# Reading a minibinder's interface with an ESAT-6-like protein

A tryptophan sits at the heart of a largely helical site on the target, an ESAT-6-like protein from Actinomyces. A minibinder of 67 residues lays two helices along this site. All structures and binding outcomes here are computed predictions, not measurements.

Target sequence: MPVFAVDTQAVIDTAARTRARVTTIQEEVDAMSADISLLQESWTGGAATSMAACASDWHLTQLQVQSSLDAISLALDQSATSYDEAESASTSLFTTTPAR

Starting binder: DTPLEKLLKKFRKLIRLLSGLIETLENSTDAKKSDIEEFKKIRKSIKAILKKYSKDDDDAKAAANHN

Structure prediction before any mutation:
């Protein structure tokens, strides 16, 4: 099905920007989790109490971030599949049966 | 920088990254409003964490500077 009512290039550009932001956030979340693990191994005293509480709050937040990032990634994958199929059909029409 | 301060800097970075994602989604015609609101809730939670532990870090720094 041709996608004449949608600016396909704008959709592709937005998806690319969204994928880049998702990837960057995933990388930062992984880095934070690794940093917390290393810091927890070396922390002692009163600061350790604040660090442990912060790590606990992060753990809960990290699960929410990951779940929401997965949902967006799935939606982007579904959109990409739909546009690939539409673009391939349009290309075939122009190649084998020119649209009029 | 203290270990807690380093972690708080990463929370600030994450807030910025989430704000960029939210803006991108708000400008999209395909983004679901529920996904945008979920990211806004997450950003609010991270801001609360940052505020909560920034006070503790400030107190630790003040104590360390006291002779």
């Amino acid at each position: 099905m041709p996608v004449f009512a949608v600016d396909t290039q704008a959709v592709i550009d937005t998806a690319a920007r969204t994928r880049a932001r998702v990837t960057t956030i995933q990388e930062e979340v992984d880095a934070m989790s690794a940093d917390i693990s290393l810091l927890q191994e070396s922390w002692t005293g009163g600061a350790a109490t604040s660090m442990a509480a912060c790590a606990s709050d992060w753990h809960l937040t990290q699960l929410q971030v990951q779940s929401s990032l997965d949902a967006i990634s799935l939606a982007l994958d579904q959109s990409a599949t739909s546009y690939d199929e539409a673009e391939s059909a349009s290309t075939s029409l122009f190649t084998t049966t020119p649209a009029r | 920088d203290t270990p807690l301060e380093k972690l708080l800097k990463k929370f600030r970075k994450l807030i910025r990254l989430l704000s960029g994602l939210i803006e991108t989604l708000e400008n999209s015609t395909d983004a679901k409003k529920s996904d945008i609101e979920e990211f806004k809730k997450i950003r609010k939670s991270i801001k609360a964490i940052l505020k909560k532990y920034s006070k503790d870090d400030d107190d630790a720094k003040a104590a360390a500077n006291h002779n």

In the binder's first helix, F11 and L14 meet target W58 and M32, while K10 and K13 form salt bridges nearby. The second helix runs along the target from I72 to A53. Each step mutates the running best, initially the starting binder.

## Step 1: L14I

Problem: Say whether L14I raises predicted binding.

Solution: It doesn't; predicted binding is flat. Binder I14 keeps the leucine's contacts with target M32 and W58 and adds E28 and V29. Either aliphatic shape seems to suit this hydrophobic patch, and the leucine stays.

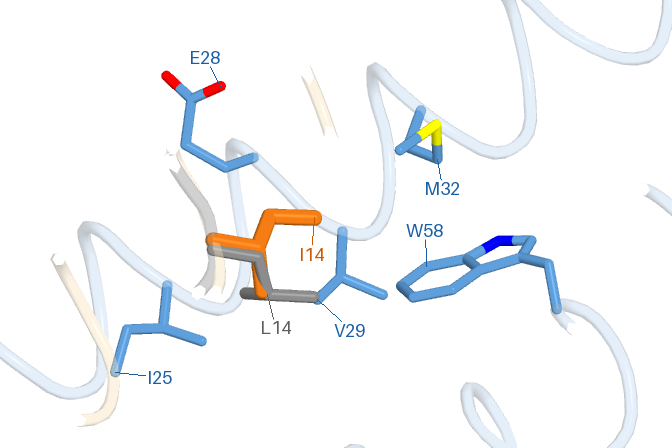
L14I is shown with the old side chain gray, the new one orange, and target residues including V29, M32 and W58 blue. Here and below, any dashes link polar atoms that lie close in one sampled model; a bond that most other predictions lack is treated as absent in the text.

## Step 2: I49S

Problem: Is predicted binding to the target lower or higher after I49S?

Solution: Neither; essentially the same. On the binder's second helix, I49 rests against target D57, which the small, polar serine hardly reaches. A hydrocarbon contact with an acidic residue may be worth little. The mutation is not kept.

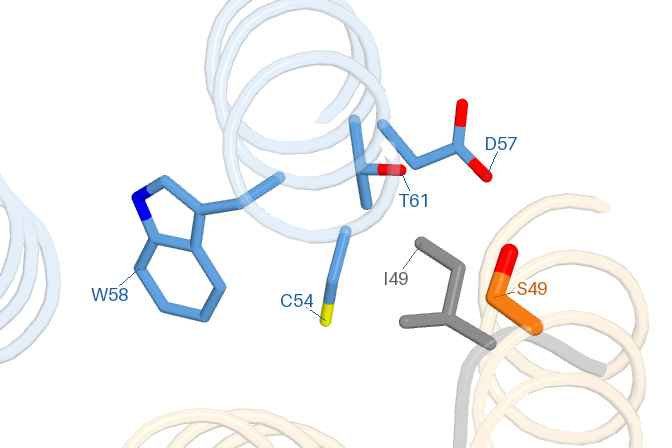
I49S is shown beside target D57, W58 and T61.

## Step 3: P3V/L17N

Problem: Is P3V/L17N predicted to bind better than, worse than, or the same as the running best?

Solution: Worse. At the start of the binder's first helix, valine keeps the proline's contact with target L39 but loses W43. Farther along, N17 trades the leucine's packing against target T24, I25 and E28 for a hydrogen bond to E28. Either loss of nonpolar contact could explain the decline, and both mutations are dropped.

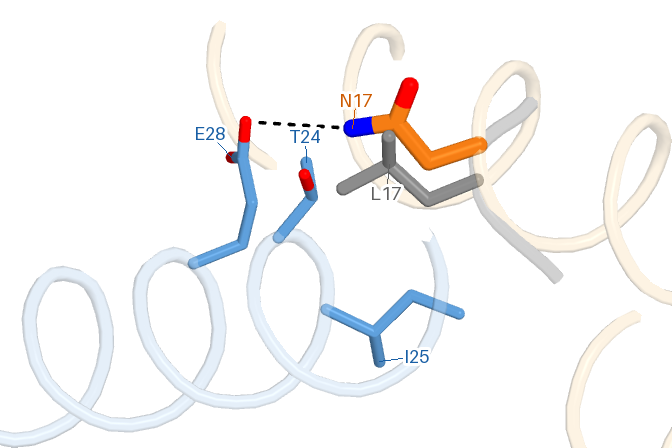
L17N is shown beside target T24, I25 and E28.

## Step 4: Y53R

Problem: Is Y53R an improvement over the running best in predicted binding?

Solution: No, it's on par. On the binder's second helix, both side chains lie against target A53 and C54, and arginine replaces the tyrosine's hydrogen bond to target D57 with a salt bridge. Losing the hydrogen bonds to the target backbone may offset that pairing. The tyrosine stays.

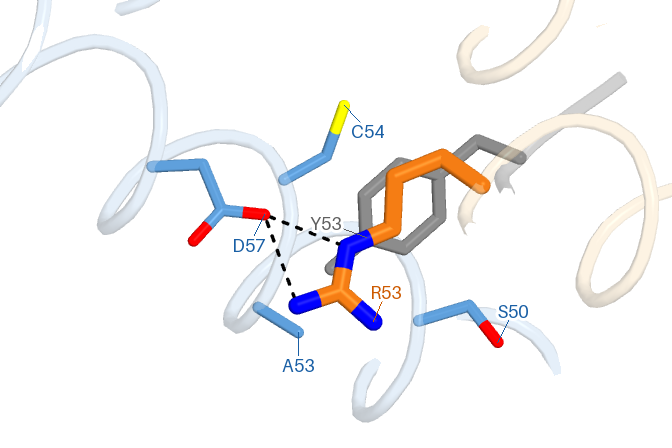
Y53R is shown with target A53, C54 and D57.

## Step 5: I46V

Problem: Does I46V reduce the binder's predicted affinity?

Solution: No, it leaves it as is. Binder I46, midway along the second helix, touches target T61, while valine, one carbon smaller, only grazes it. That contact appears dispensable, and the running best is unchanged.

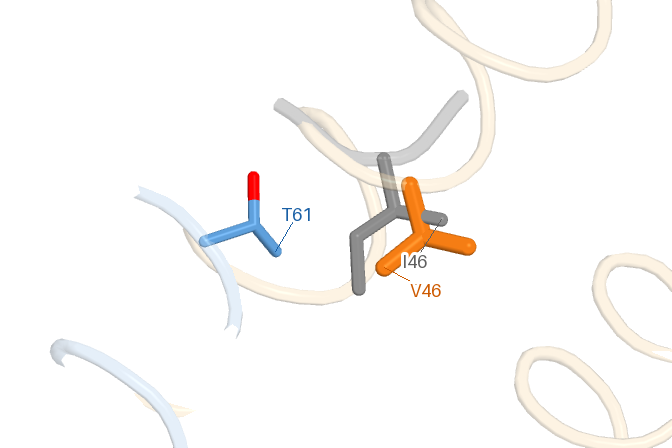
I46V is shown next to target T61.

## Step 6: D30N

Problem: Tell me whether the D30N variant gains or loses predicted affinity.

Solution: Neither; predicted affinity is essentially unchanged. In the loop between the binder's helices, aspartate and asparagine alike only brush target V11. The charge seems to matter little there, and the aspartate stays.

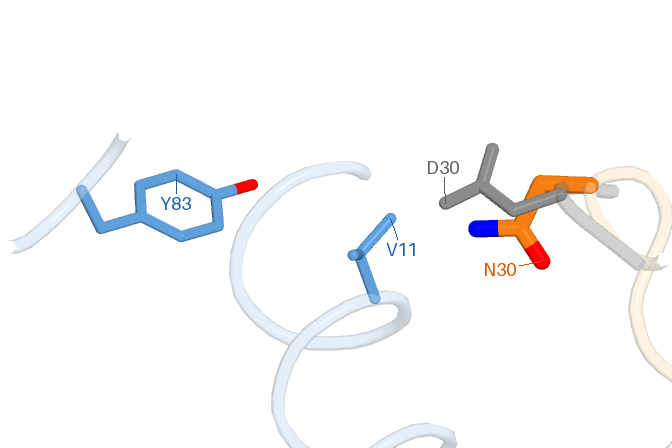
D30N is shown with target V11 and Y83.

## Step 7: L17F/T24S

Problem: Say whether L17F/T24S raises predicted binding.

Solution: It doesn't; it lowers it. In the binder's first helix, F17 still meets target T24 and I25 but loses E28. Binder S24 preserves the threonine's hydrogen bond to target R21. The rigid ring may fit less well than leucine, or the threonine's methyl group may be missed. Neither mutation is carried forward.

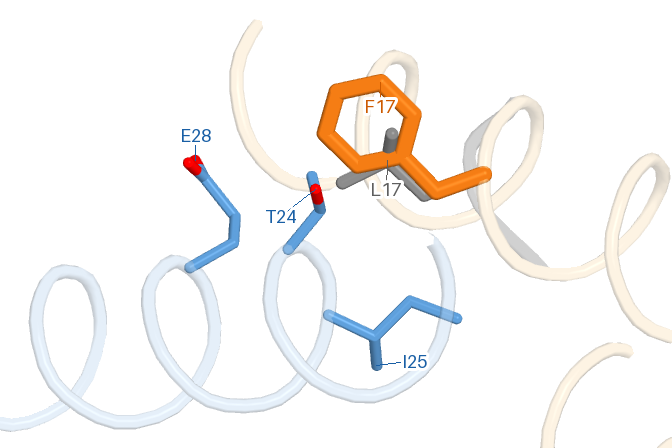
L17F is shown against target T24, I25 and E28.

## Step 8: L14Y/I42R

Problem: Is predicted binding lower or higher after L14Y/I42R?

Solution: Much lower. Binder L14 normally nestles against target M32 and W58, and binder I42, on the second helix, against target Q64 and V65. The variant cannot be placed reliably, so its contacts are unknown. Larger, more polar side chains plausibly disrupt this packing, though neither can be blamed alone. Both are discarded.

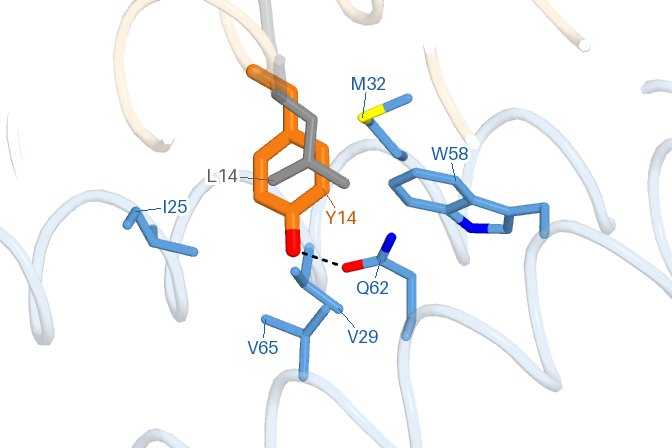
L14Y is shown among target residues including V29, M32, W58 and V65.

## Step 9: L21G

Problem: Is L21G better, worse, or the same as the running best for predicted binding?

Solution: Far worse. Binder L21, in the first helix, lies against target R21 and I25, and with glycine no trustworthy arrangement of the complex emerges. Glycine removes the side chain and favors helices poorly, so both packing and local structure may suffer. The leucine stays.

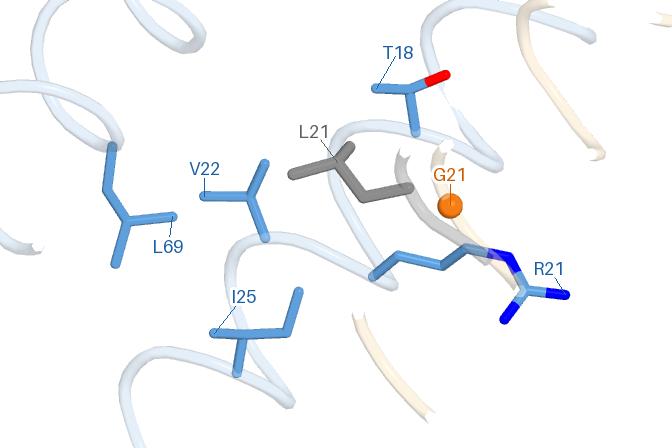
L21G is shown near target R21, V22 and I25.

## Step 10: P3L

Problem: Is P3L an improvement over the running best in modelled binding?

Solution: No, it's a step backward. Like the earlier valine, leucine at binder position 3 retains target L39 but loses W43. Proline's ring often sits well on an aromatic face, and losing that contact may be the cost in both variants. The proline is retained.

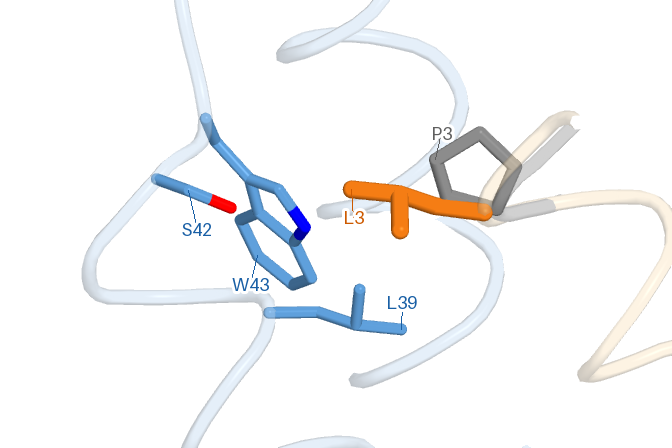
P3L is shown with target L39, S42 and W43.

## Step 11: I46L/I49S

Problem: Does I46L/I49S reduce the binder's computed affinity?

Solution: No, it leaves it about as is. Binder L46 maintains the contact with target T61, while S49 again all but lets go of target D57. Together with the single mutations, this suggests a tolerant stretch of the second helix. The pair is not adopted.

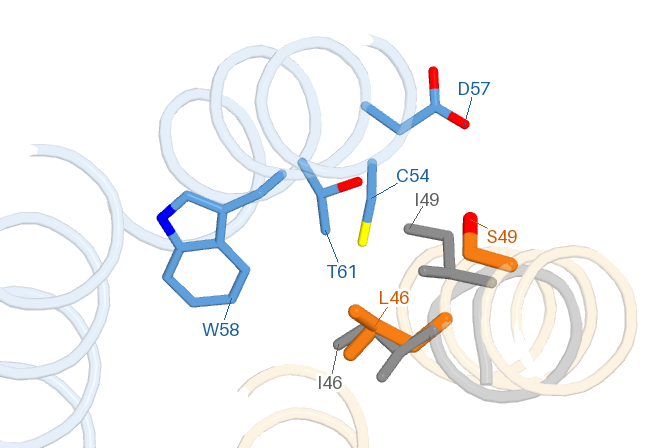
I46L/I49S is shown alongside target D57, W58 and T61.

## Step 12: F39L/I46V

Problem: Tell me whether F39L/I46V gains or loses predicted affinity.

Solution: It gains predicted affinity and becomes the running best. On the binder's second helix, F39 touches target S68, L69 and I72, whereas leucine keeps only I72. Binder V46 scarcely reaches target T61, and binder L21 picks up target V22.

Because I46V alone makes little difference, F39L probably drives the gain, either by itself or with the valine. The smaller side chain may let the helices settle more comfortably, but the contacts do not clearly explain the result.

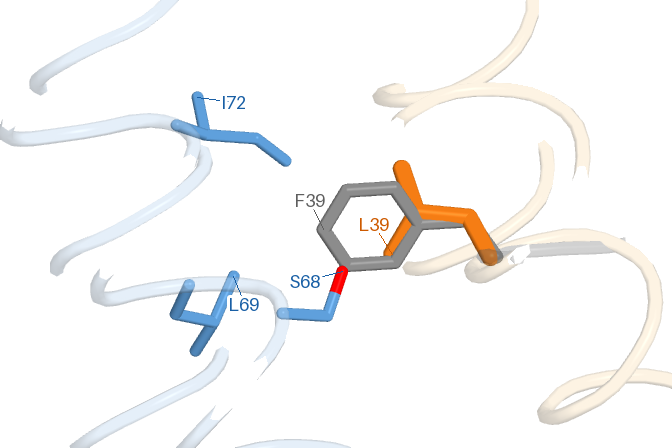
F39L is shown beside target S68, L69 and I72.

## Step 13: D56I

Problem: Say whether adding D56I to F39L/I46V raises predicted binding.

Solution: It does, by a large margin. Binder D56, late in the second helix, has no stable target contact. Isoleucine there reaches target W43, A47, S50 and M51. Elsewhere, binder L4 gains target W43 and binder F11 gains target I36, although a few contacts lapse, including binder P3 with target L39.

A carboxylate is costly to bury against tryptophan, alanine and methionine, so the likely benefit is that a hydrophobic side chain can cover this patch. D56I joins the running best.

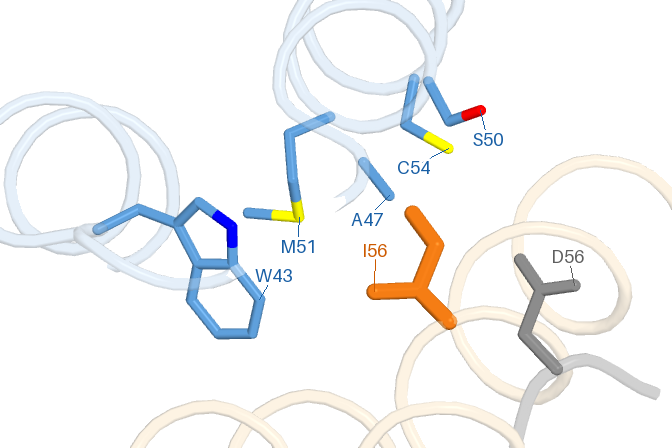
D56I is shown with target W43, A47, S50 and M51.

## Step 14: L7G/L17R

Problem: Is modelled binding lower or higher after L7G/L17R?

Solution: Much lower. In the first helix, binder L7 contacts target I36, and binder L17 spans target T24, I25 and E28. The variant yields no dependable model of the complex. Glycine may leave a gap and loosen the helix, and arginine may put charge where leucine packs, but their effects cannot be separated. Both are dropped.

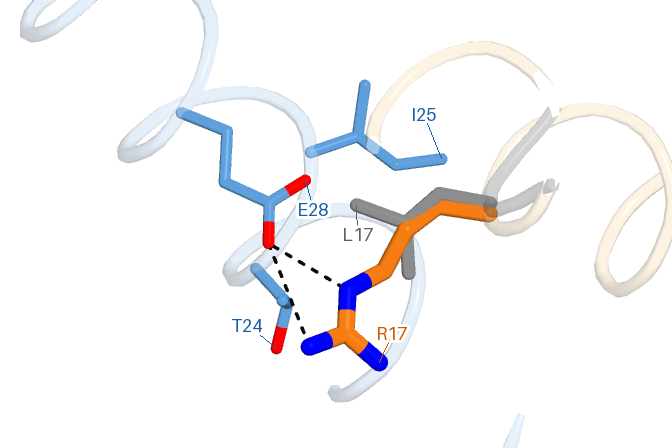
L17R is shown near target T24, I25 and E28.

## Step 15: K10W

Problem: Is K10W better, worse, or the same as the running best for expected binding?

Solution: Far worse. Binder K10 lies against target M32 and forms a salt bridge with D35. Tryptophan touches target A31, M32 and D35, with a hydrogen bond replacing the bridge. Despite some new contacts elsewhere, binder F11, L14 and L18 lose target I36, V29 and I25, respectively. The bulky ring seems to disturb the first helix's packing, and the lysine stays.

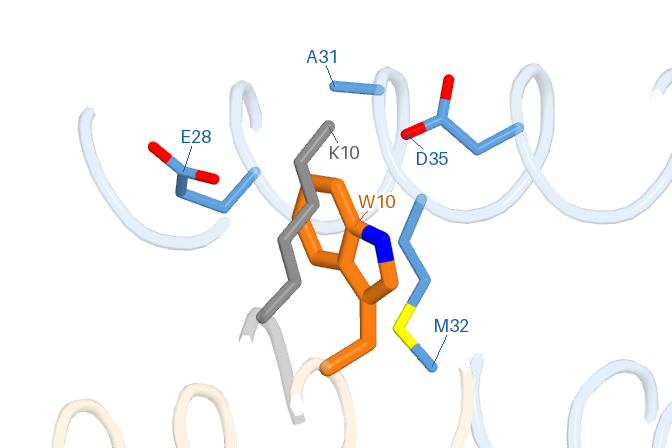
K10W is shown against target A31, M32 and D35.

## Step 16: L17M

Problem: Is L17M an improvement over the running best in predicted binding?

Solution: No, it's on par. Binder M17 keeps target I25 and E28 but gives up target T24. A flexible, nonpolar side chain of similar size appears to be an adequate substitute, and the running best keeps its leucine.

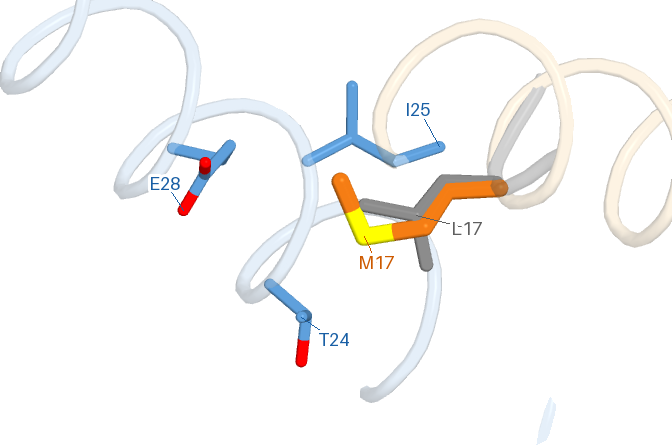
L17M is shown with target T24, I25 and E28.

## Step 17: K10E

Problem: Does K10E reduce the binder's predicted affinity?

Solution: No, it leaves it about as is. Binder E10 still touches target M32, but loses the salt bridge and brings negative charge near target E28 and D35. The contacts do not explain why this goes unpenalized. Compared with K10W, it suggests that bulk matters more than charge here. The mutation is not kept.

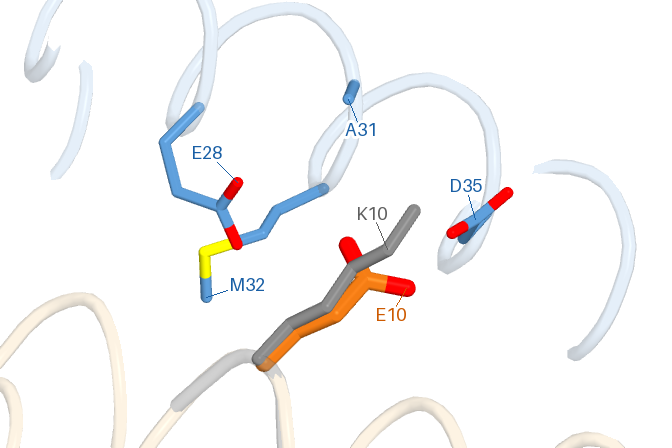
K10E is shown beside target E28, M32 and D35.

## The F39L/I46V/D56I design

The best design overall carries F39L/I46V/D56I. It is predicted to bind far better than the starting binder, and its interface is modelled with confidence.

Final sequence: DTPLEKLLKKFRKLIRLLSGLIETLENSTDAKKSDIEELKKIRKSVKAILKKYSKIDDDAKAAANHN

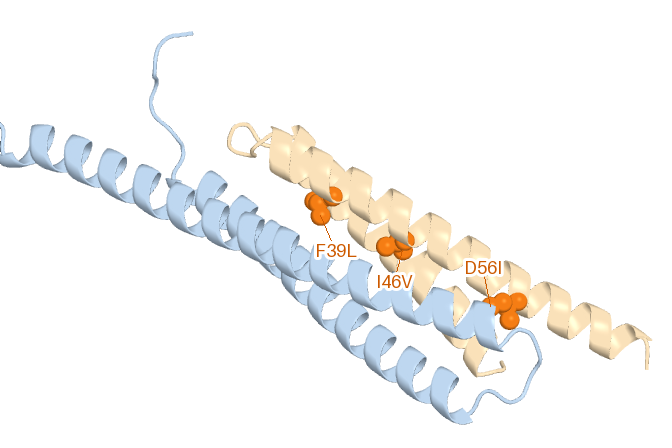
The whole final complex is shown with the target pale blue, the binder pale orange, and the F39L/I46V/D56I side chains as orange spheres.

## What this target wants from a binder

The predictions favor a continuous hydrophobic face on the binder's first helix, where L7, F11, L14, L17 and L21 cover the target from R21 to I36, along with W58. Isoleucine serves at binder position 14 and methionine at 17. Proline is preferred at position 3 in the starting binder, while position 10 accepts lysine or glutamate.

On the second helix, the predictions most strongly favor a hydrophobic side chain, here isoleucine, at binder position 56, facing target W43 and M51. They also favor leucine at 39, tested together with valine at 46. Binder I42 supplies packing against target Q64 and V65, while binder positions 46, 49 and 53 and loop position 30 tolerate the substitutions tried.

The predictions argue against glycine at binder position 21 and tryptophan at 10. Less certainly, because the evidence comes from paired mutations, they also discourage glycine at 7, tyrosine at 14, arginine at 42, and polar or aromatic side chains at 17.